# Mutating a nanobody against a DUF4087 domain

Our target was a DUF4087 domain-containing protein from Burkholderiaceae.

Target sequence: MKNITIATALLSALLATTTSAHAETRCGWLQNGGTHGLDLFDRDGDWQIIGNNTAGNDAPPGFDQHMPATDEGRSCGCLTVDTNKATHRITRIYKGKLIPIQKCQADPSLKQWN

Starting nanobody, numbered sequentially along the chain: QVQLAETGGGLVQPGGARTLSCAASESVSSFLRIGWYRQAPGKPRELVAEIGLMGGINYGDSLKGRFTISRDNAANTVNLQMNNLAPEDTALYYCNAIVLRNPGSYSYWGQGTQVTVSS

Modelled complex:
Amino acid sequence: MKNITIATALLSALLATTTSAHAETRCGWLQNGGTHGLDLFDRDGDWQIIGNNTAGNDAPPGFDQHMPATDEGRSCGCLTVDTNKATHRITRIYKGKLIPIQKCQADPSLKQWN
Amino acid sequence: QVQLAETGGGLVQPGGARTLSCAASESVSSFLRIGWYRQAPGKPRELVAEIGLMGGINYGDSLKGRFTISRDNAANTVNLQMNNLAPEDTALYYCNAIVLRNPGSYSYWGQGTQVTVSS
């Protein structure tokens, strides 16, 4: 009497679902370095908006329409954006506003930037 | 006040490879940005590659994936590996650092190192 074992291999296809980046609101210091770039400093680190512009780094889509005007130095603001987490860059701006500087000064999550 | 010193330039044949190194007088991991720029005669200076404070990398558009930038914290250098070099890569290569000196930022440049491809 010989036992024939038929192993049914269940091939589980892992469907890799790609999720679109969702717009997110980020608030913190808007660091305007003039020709040295423009950054958002928040609780998660330094998000580059414009790189060192002496070499033609372009602003992300939505910048001209939605980025609030800033002078060189620091402003406090909130931006609604797409990001690239691997490069730590802002890749699109949907909305932005300046907020009172005291909001950033009093925010404990921004202490690393003092 | 930040000192940047480039090394690794020289003459190279087409198709060749070369590594440039930028040594810094402050920790390379503390700069808002650090990287490489180049300027060929009669051309504007252009970005080659830069590393941001958070480790994000930005490459110049013209490089077609032939160049790789890396940060070496133990040696305190930022290195540019250049592969498949062509005559269009002939330029003076500069190290640049952007340093956060709250509330402002400052730009520092090295003296440059020449890379010459062909002849």

None of these binders was made or tested; every structure and outcome was computed.

## Round 1: Asn102Asp

We began in the binder's CDR3, where Asn102 hydrogen-bonded to the target's Arg74 and Trp113 backbone. Asn102Asp was expected to weaken the complex severely, and no reliable binding mode emerged. You might have anticipated a salt bridge with the arginine, but perhaps losing the amide's hydrogen-bond donor mattered more.

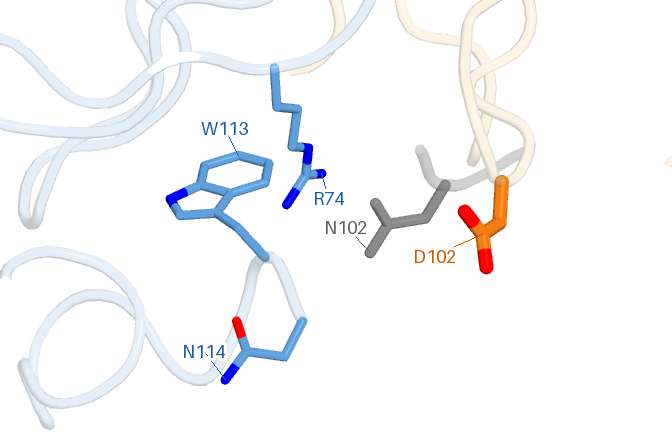
Asn102Asp near target Arg74 and Trp113, with the old side chain gray, the new one orange and target residues blue. Dashes in these pictures mark polar contacts in a single prediction; the discussion ignores those that don't recur across predictions.

## Round 2: Asn102Lys

Next, that same asparagine, with its bonds to target Arg74 and Trp113, became lysine. In a word, the prediction for Asn102Lys was "worse." Lysine bonded to the backbone of target Trp113 and Asn114, but it brought a positive charge close to Arg74, and repulsion probably outweighed those bonds.

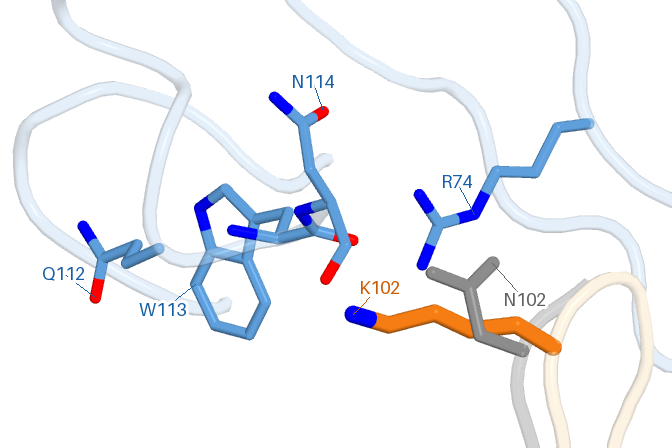
Asn102Lys beside target Arg74, Trp113 and Asn114.

## Round 3: Leu32Arg and Leu53Tyr

The binder's Leu32, in CDR1, rested against target Phe41, and Leu53, in CDR2, against target Trp113. Together, Leu32Arg and Leu53Tyr rendered the modelled binder far less sticky, with no dependable placement. Charge or bulk may have spoiled these greasy contacts, though we couldn't separate the two mutations.

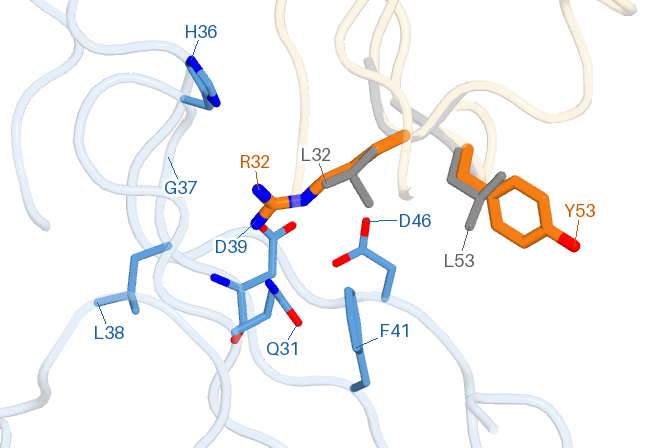
Leu32Arg and Leu53Tyr overlaid on the parent's pose, with target Asp39, Phe41 and Asp46.

## Round 4: Ser105Thr and Tyr106Trp

Back in CDR3, Ser105 hydrogen-bonded to target His36, which Tyr106 only grazed. With Ser105Thr and Tyr106Trp, predicted affinity rose above that of the parent sequence, our best design so far, and this variant became the new parent.

Threonine kept the hydrogen bond and added another through its backbone, while tryptophan stayed peripheral. Threonine's branching may have steadied the loop, but this round alone couldn't assign credit.

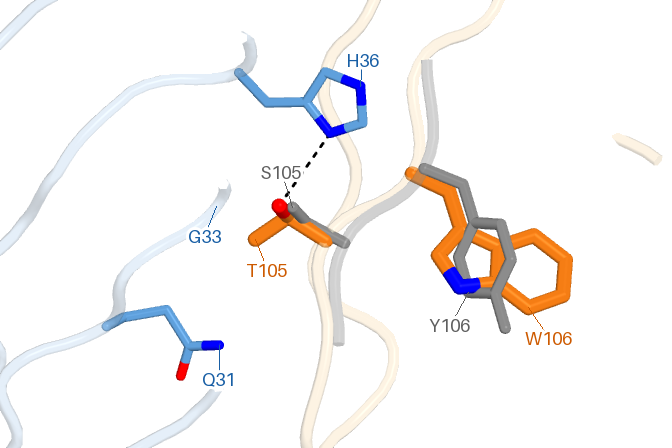
Ser105Thr and Tyr106Trp near target Gln31, Gly33 and His36.

## Round 5: Leu100Ile

CDR3's Leu100 nestled against target Gln31 and Phe41. Judged against the parent sequence, Leu100Ile diminished predicted binding. Isoleucine kept both partners, and the binder gained contacts elsewhere, but its Asn102 lost the hydrogen bonds to target Arg74 and Trp113. Branching closer to the backbone may have shifted the loop.

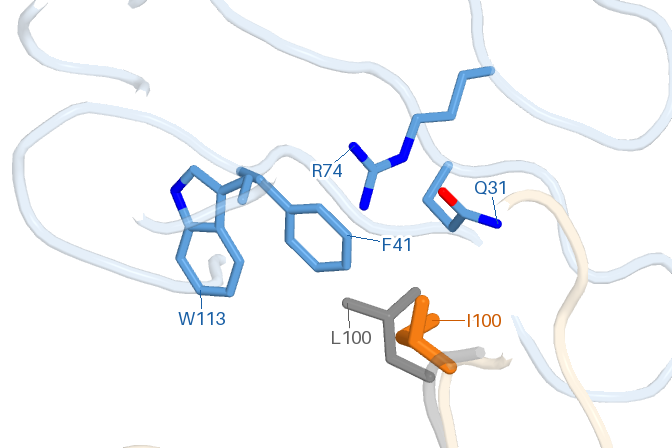
Leu100Ile among target Gln31, Phe41, Arg74 and Trp113.

## Round 6: Leu100Asp and Thr105Val

Here we changed that leucine again, along with Thr105, the binder's hydrogen-bonding partner for target His36. The binder bearing Leu100Asp and Thr105Val was predicted to stick far worse than the parent sequence, and had no credible docked position. Either putting a carboxylate against target Phe41 or removing threonine's hydroxyl could have been responsible.

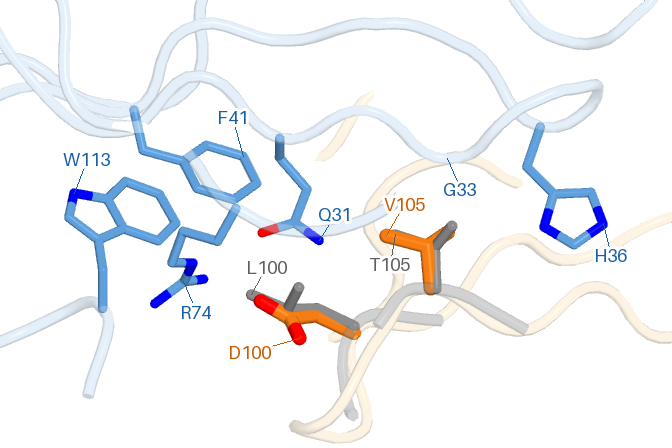
Leu100Asp and Thr105Val overlaid on the parent's pose, near target Gln31, His36 and Phe41.

## Round 7: Trp106Tyr

Trp106 only brushed target His36, and this mutation restored the original tyrosine. Trp106Tyr was expected to leave the complex about as strong as before. Tyrosine made no lasting target contact, and the result suggested that Thr105 had supplied the gain in round 4. The parent sequence kept its tryptophan.

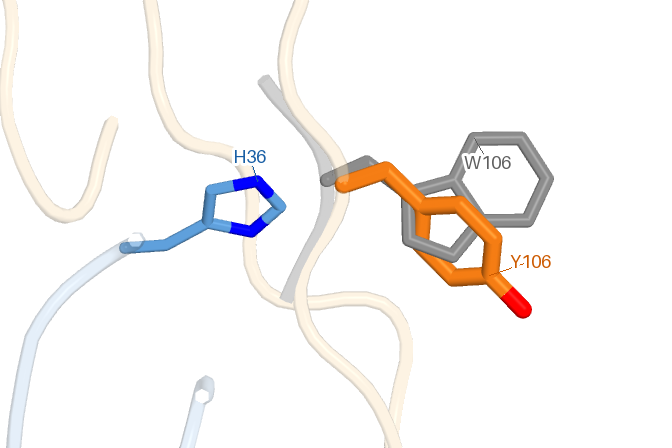
Trp106Tyr beside target His36.

## Round 8: Asn102Trp

We returned to Asn102, still bonded to target Arg74 and the Trp113 backbone. If I had to sum up the prediction for Asn102Trp, I'd say "neutral." The ring lay against Arg74, and that contact, with small gains elsewhere, perhaps offset the lost hydrogen bonds. This position seemed to tolerate bulk better than either charge. We kept asparagine.

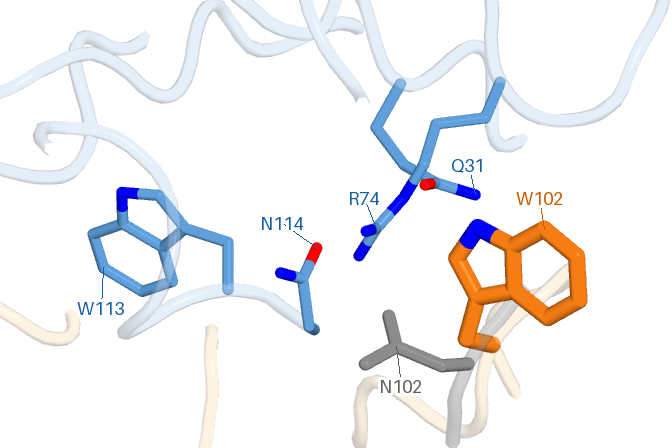
Asn102Trp near target Arg74, Trp113 and Asn114.

## Round 9: Ser107Asp

Further along CDR3, Ser107 leaned on target His36. Ser107Asp made the modelled binder stickier, and it joined the parent sequence.

Aspartate kept the same contact. Elsewhere, binder Asn58 gained a hydrogen bond to target Gln48, Thr105 settled against target His36, and Asn102 moved against target Arg74 while losing its Trp113 bond. A small acid may suit a histidine neighbor, but no salt bridge appeared, so the gain could have been indirect.

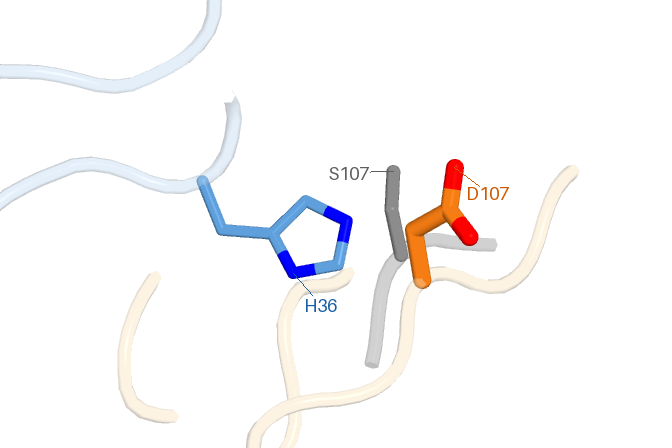
Ser107Asp beside target His36.

## Round 10: Asp107Tyr

We then replaced that aspartate, still against target His36, with tyrosine. The Asp107Tyr variant's predicted affinity sank far below the parent's, and its position on the target became uncertain. Since serine and aspartate both fitted, the ring was plausibly too large.

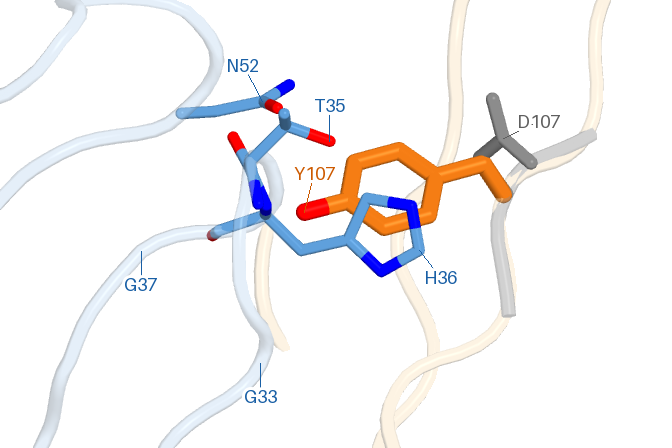
Asp107Tyr overlaid on the parent's pose, near target Thr35, His36 and Asn52.

## Round 11: Thr105Gly and Trp106Tyr

By now, binder Thr105 touched target Gln31 and both contacted and hydrogen-bonded to His36, while Trp106 remained marginal. Against the parent sequence, Thr105Gly with Trp106Tyr sharply reduced predicted binding, leaving no trustworthy pose. Tyrosine had been harmless in round 7, so I'd suspect glycine, which removes the side chain and loosens the backbone.

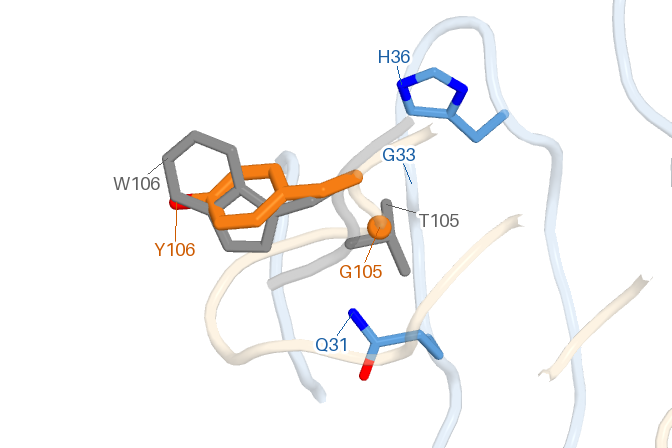
Thr105Gly and Trp106Tyr near target Gln31, Gly33 and His36.

## Round 12: Leu32Met and Leu53Trp

Binder Leu32 still met target Phe41, and Leu53 now touched target Asp46 as well as Trp113. The binder carrying Leu32Met and Leu53Trp was predicted to hold on far more weakly than its parent, without a convincing orientation. Both replacements were hydrophobic, so shape may have mattered, though either could have caused the loss.

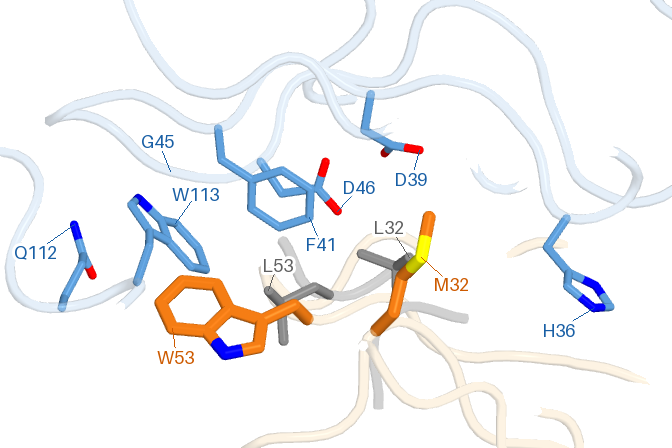
Leu32Met and Leu53Trp near target Phe41, Asp46 and Trp113.

## Round 13: Ile98Leu

CDR3's Ile98 sat against target His36 and Asn52. Ile98Leu was expected to weaken the complex greatly. Leucine kept His36 but lost Asn52, and binder Thr105 lost its snug fit against His36, although Asp107 gained a hydrogen bond there. Isoleucine's shape probably organized this cluster, but such modest changes didn't fully explain so large a drop.

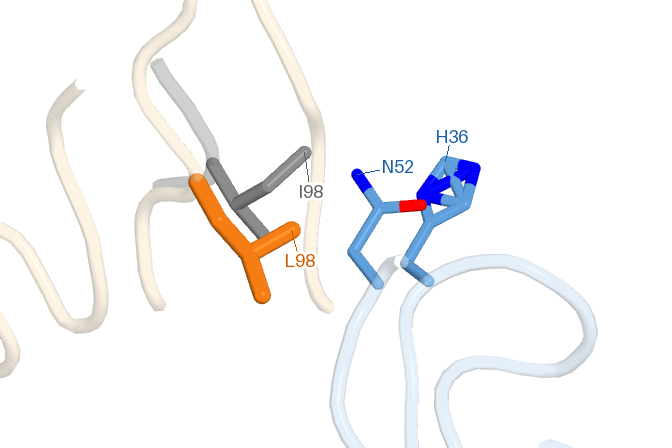
Ile98Leu with target His36 and Asn52.

## Round 14: Arg33Gln and Leu100Phe

CDR1's Arg33 formed a salt bridge with target Asp39, bonded to the His36 backbone and lay along Gln48 and Asn52. Binder Leu100 touched target Gln31 and Phe41. My verdict on Arg33Gln with Leu100Phe, as predicted, would be "far worse." No reliable complex emerged. Glutamine cannot form that salt bridge, though the larger ring might also have contributed.

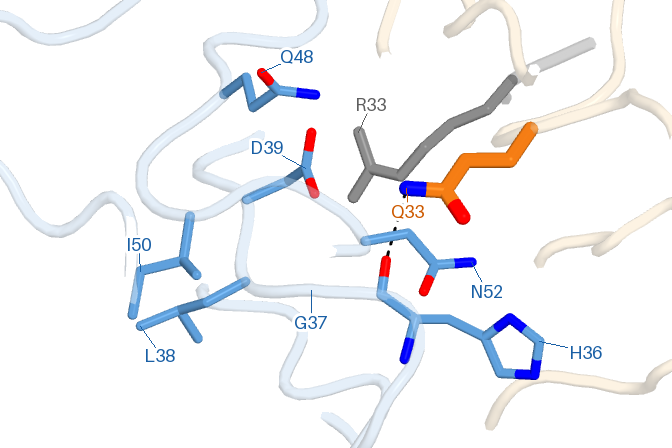
Arg33Gln near target His36, Asp39, Gln48 and Asn52.

## Round 15: Leu100Phe and Thr105Leu

This round paired Leu100Phe, beside target Gln31 and Phe41, with Thr105Leu, at the residue bonded to target His36. The pair left the modelled binder less sticky than its parent.

Phenylalanine kept both contacts and reached target Trp113. Leucine touched target Gln31, Gly33 and His36 but made no hydrogen bonds, a plausible cost, and several contacts shifted elsewhere. Because a pose survived with Phe100, Arg33Gln looked the likelier cause of round 14's collapse.

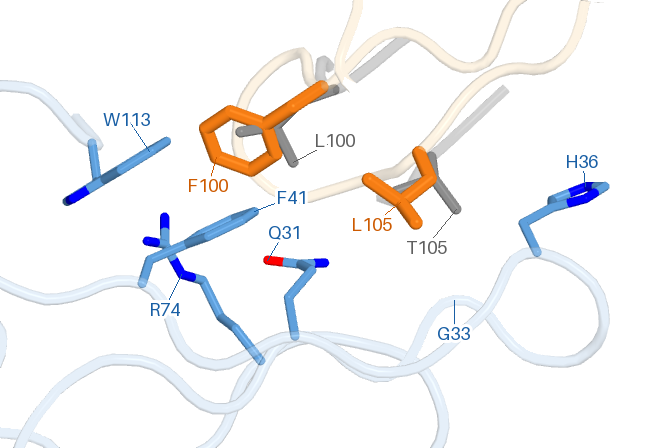
Leu100Phe and Thr105Leu among target Gln31, His36, Phe41 and Trp113.

## Round 16: Arg33Asn

Now Arg33, the binder's link to target Asp39 and the His36 backbone, changed alone. The Arg33Asn variant's computed affinity fell far below the parent's. Asparagine lost both links and scarcely reached target Gln48 and Asn52. Despite new bonds in CDR3, binder Glu50 lost its hydrogen bond to target Asn52, and Asn58 those to target Gln48 and Arg89. Arginine's length and charge apparently anchored the whole neighborhood.

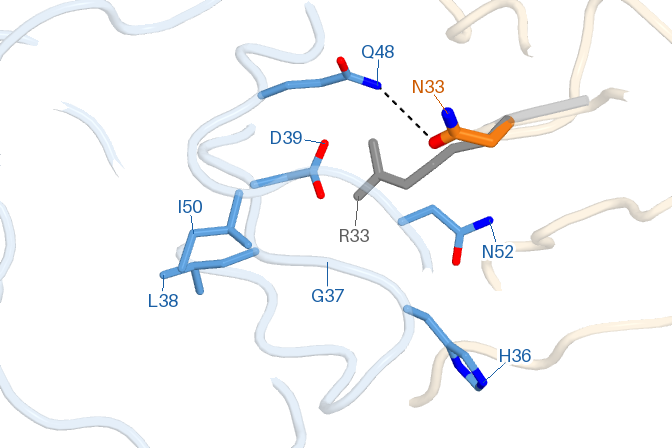
Arg33Asn near target His36, Asp39, Gln48 and Asn52.

## Round 17: Arg33Ser and Leu53Tyr

Here we changed that salt-bridging arginine together with Leu53, which lay against target Asp46 and Trp113. Relative to the parent sequence, Arg33Ser with Leu53Tyr greatly diminished predicted binding, and no dependable arrangement remained. Losing arginine could have sufficed, so the tyrosine's own effect stayed unresolved.

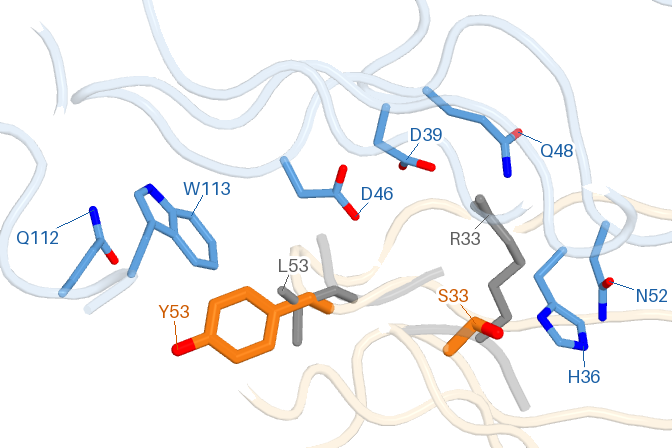
Arg33Ser and Leu53Tyr near target Asp39, Asp46 and Trp113.

## What this target wants

The best design came from round 9 and carried Ser105Thr, Tyr106Trp and Ser107Asp. It had a confidently modelled interface and was predicted to bind far better than the starting nanobody.

Final sequence: QVQLAETGGGLVQPGGARTLSCAASESVSSFLRIGWYRQAPGKPRELVAEIGLMGGINYGDSLKGRFTISRDNAANTVNLQMNNLAPEDTALYYCNAIVLRNPGTWDYWGQGTQVTVSS

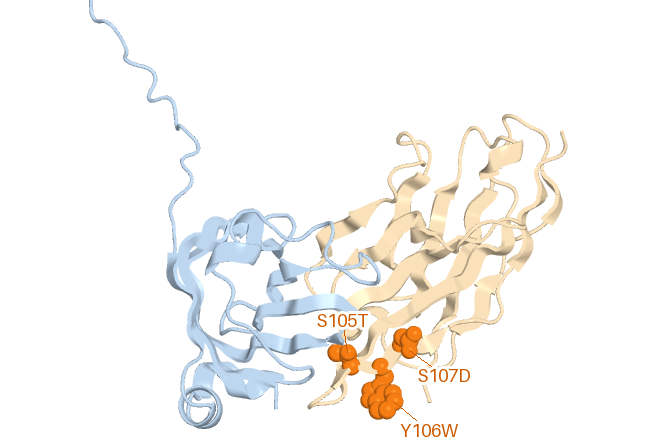
The final complex, with the target pale blue, the binder pale orange and the mutated side chains as orange spheres.

So what did the predictions favor? They favored a long, positive arginine at binder position 33, reaching target Asp39. Around target His36, they favored isoleucine at 98, threonine with its hydroxyl at 105, and a small residue, preferably aspartate, at 107. Either aromatic tried at 106 served. Leucine did best at 100, against target Gln31 and Phe41, and position 102 preferred an uncharged partner for target Arg74.

Binder Leu32 and Leu53 looked worth keeping against target Phe41 and Trp113, although neither was changed alone. Binder Tyr37, Glu50 and Asn96 hydrogen-bonded to target Asn52, and Met54, Asn58 and Pro103 added further contacts, but none of these was varied.

The predictions argued against shortening Arg33, charging position 102, putting a large ring at 107 and, less conclusively, removing the hydroxyl at 105. Even exchanging leucine and isoleucine, at 98 or 100, cost predicted affinity, so side-chain shape appeared to matter as well as chemistry.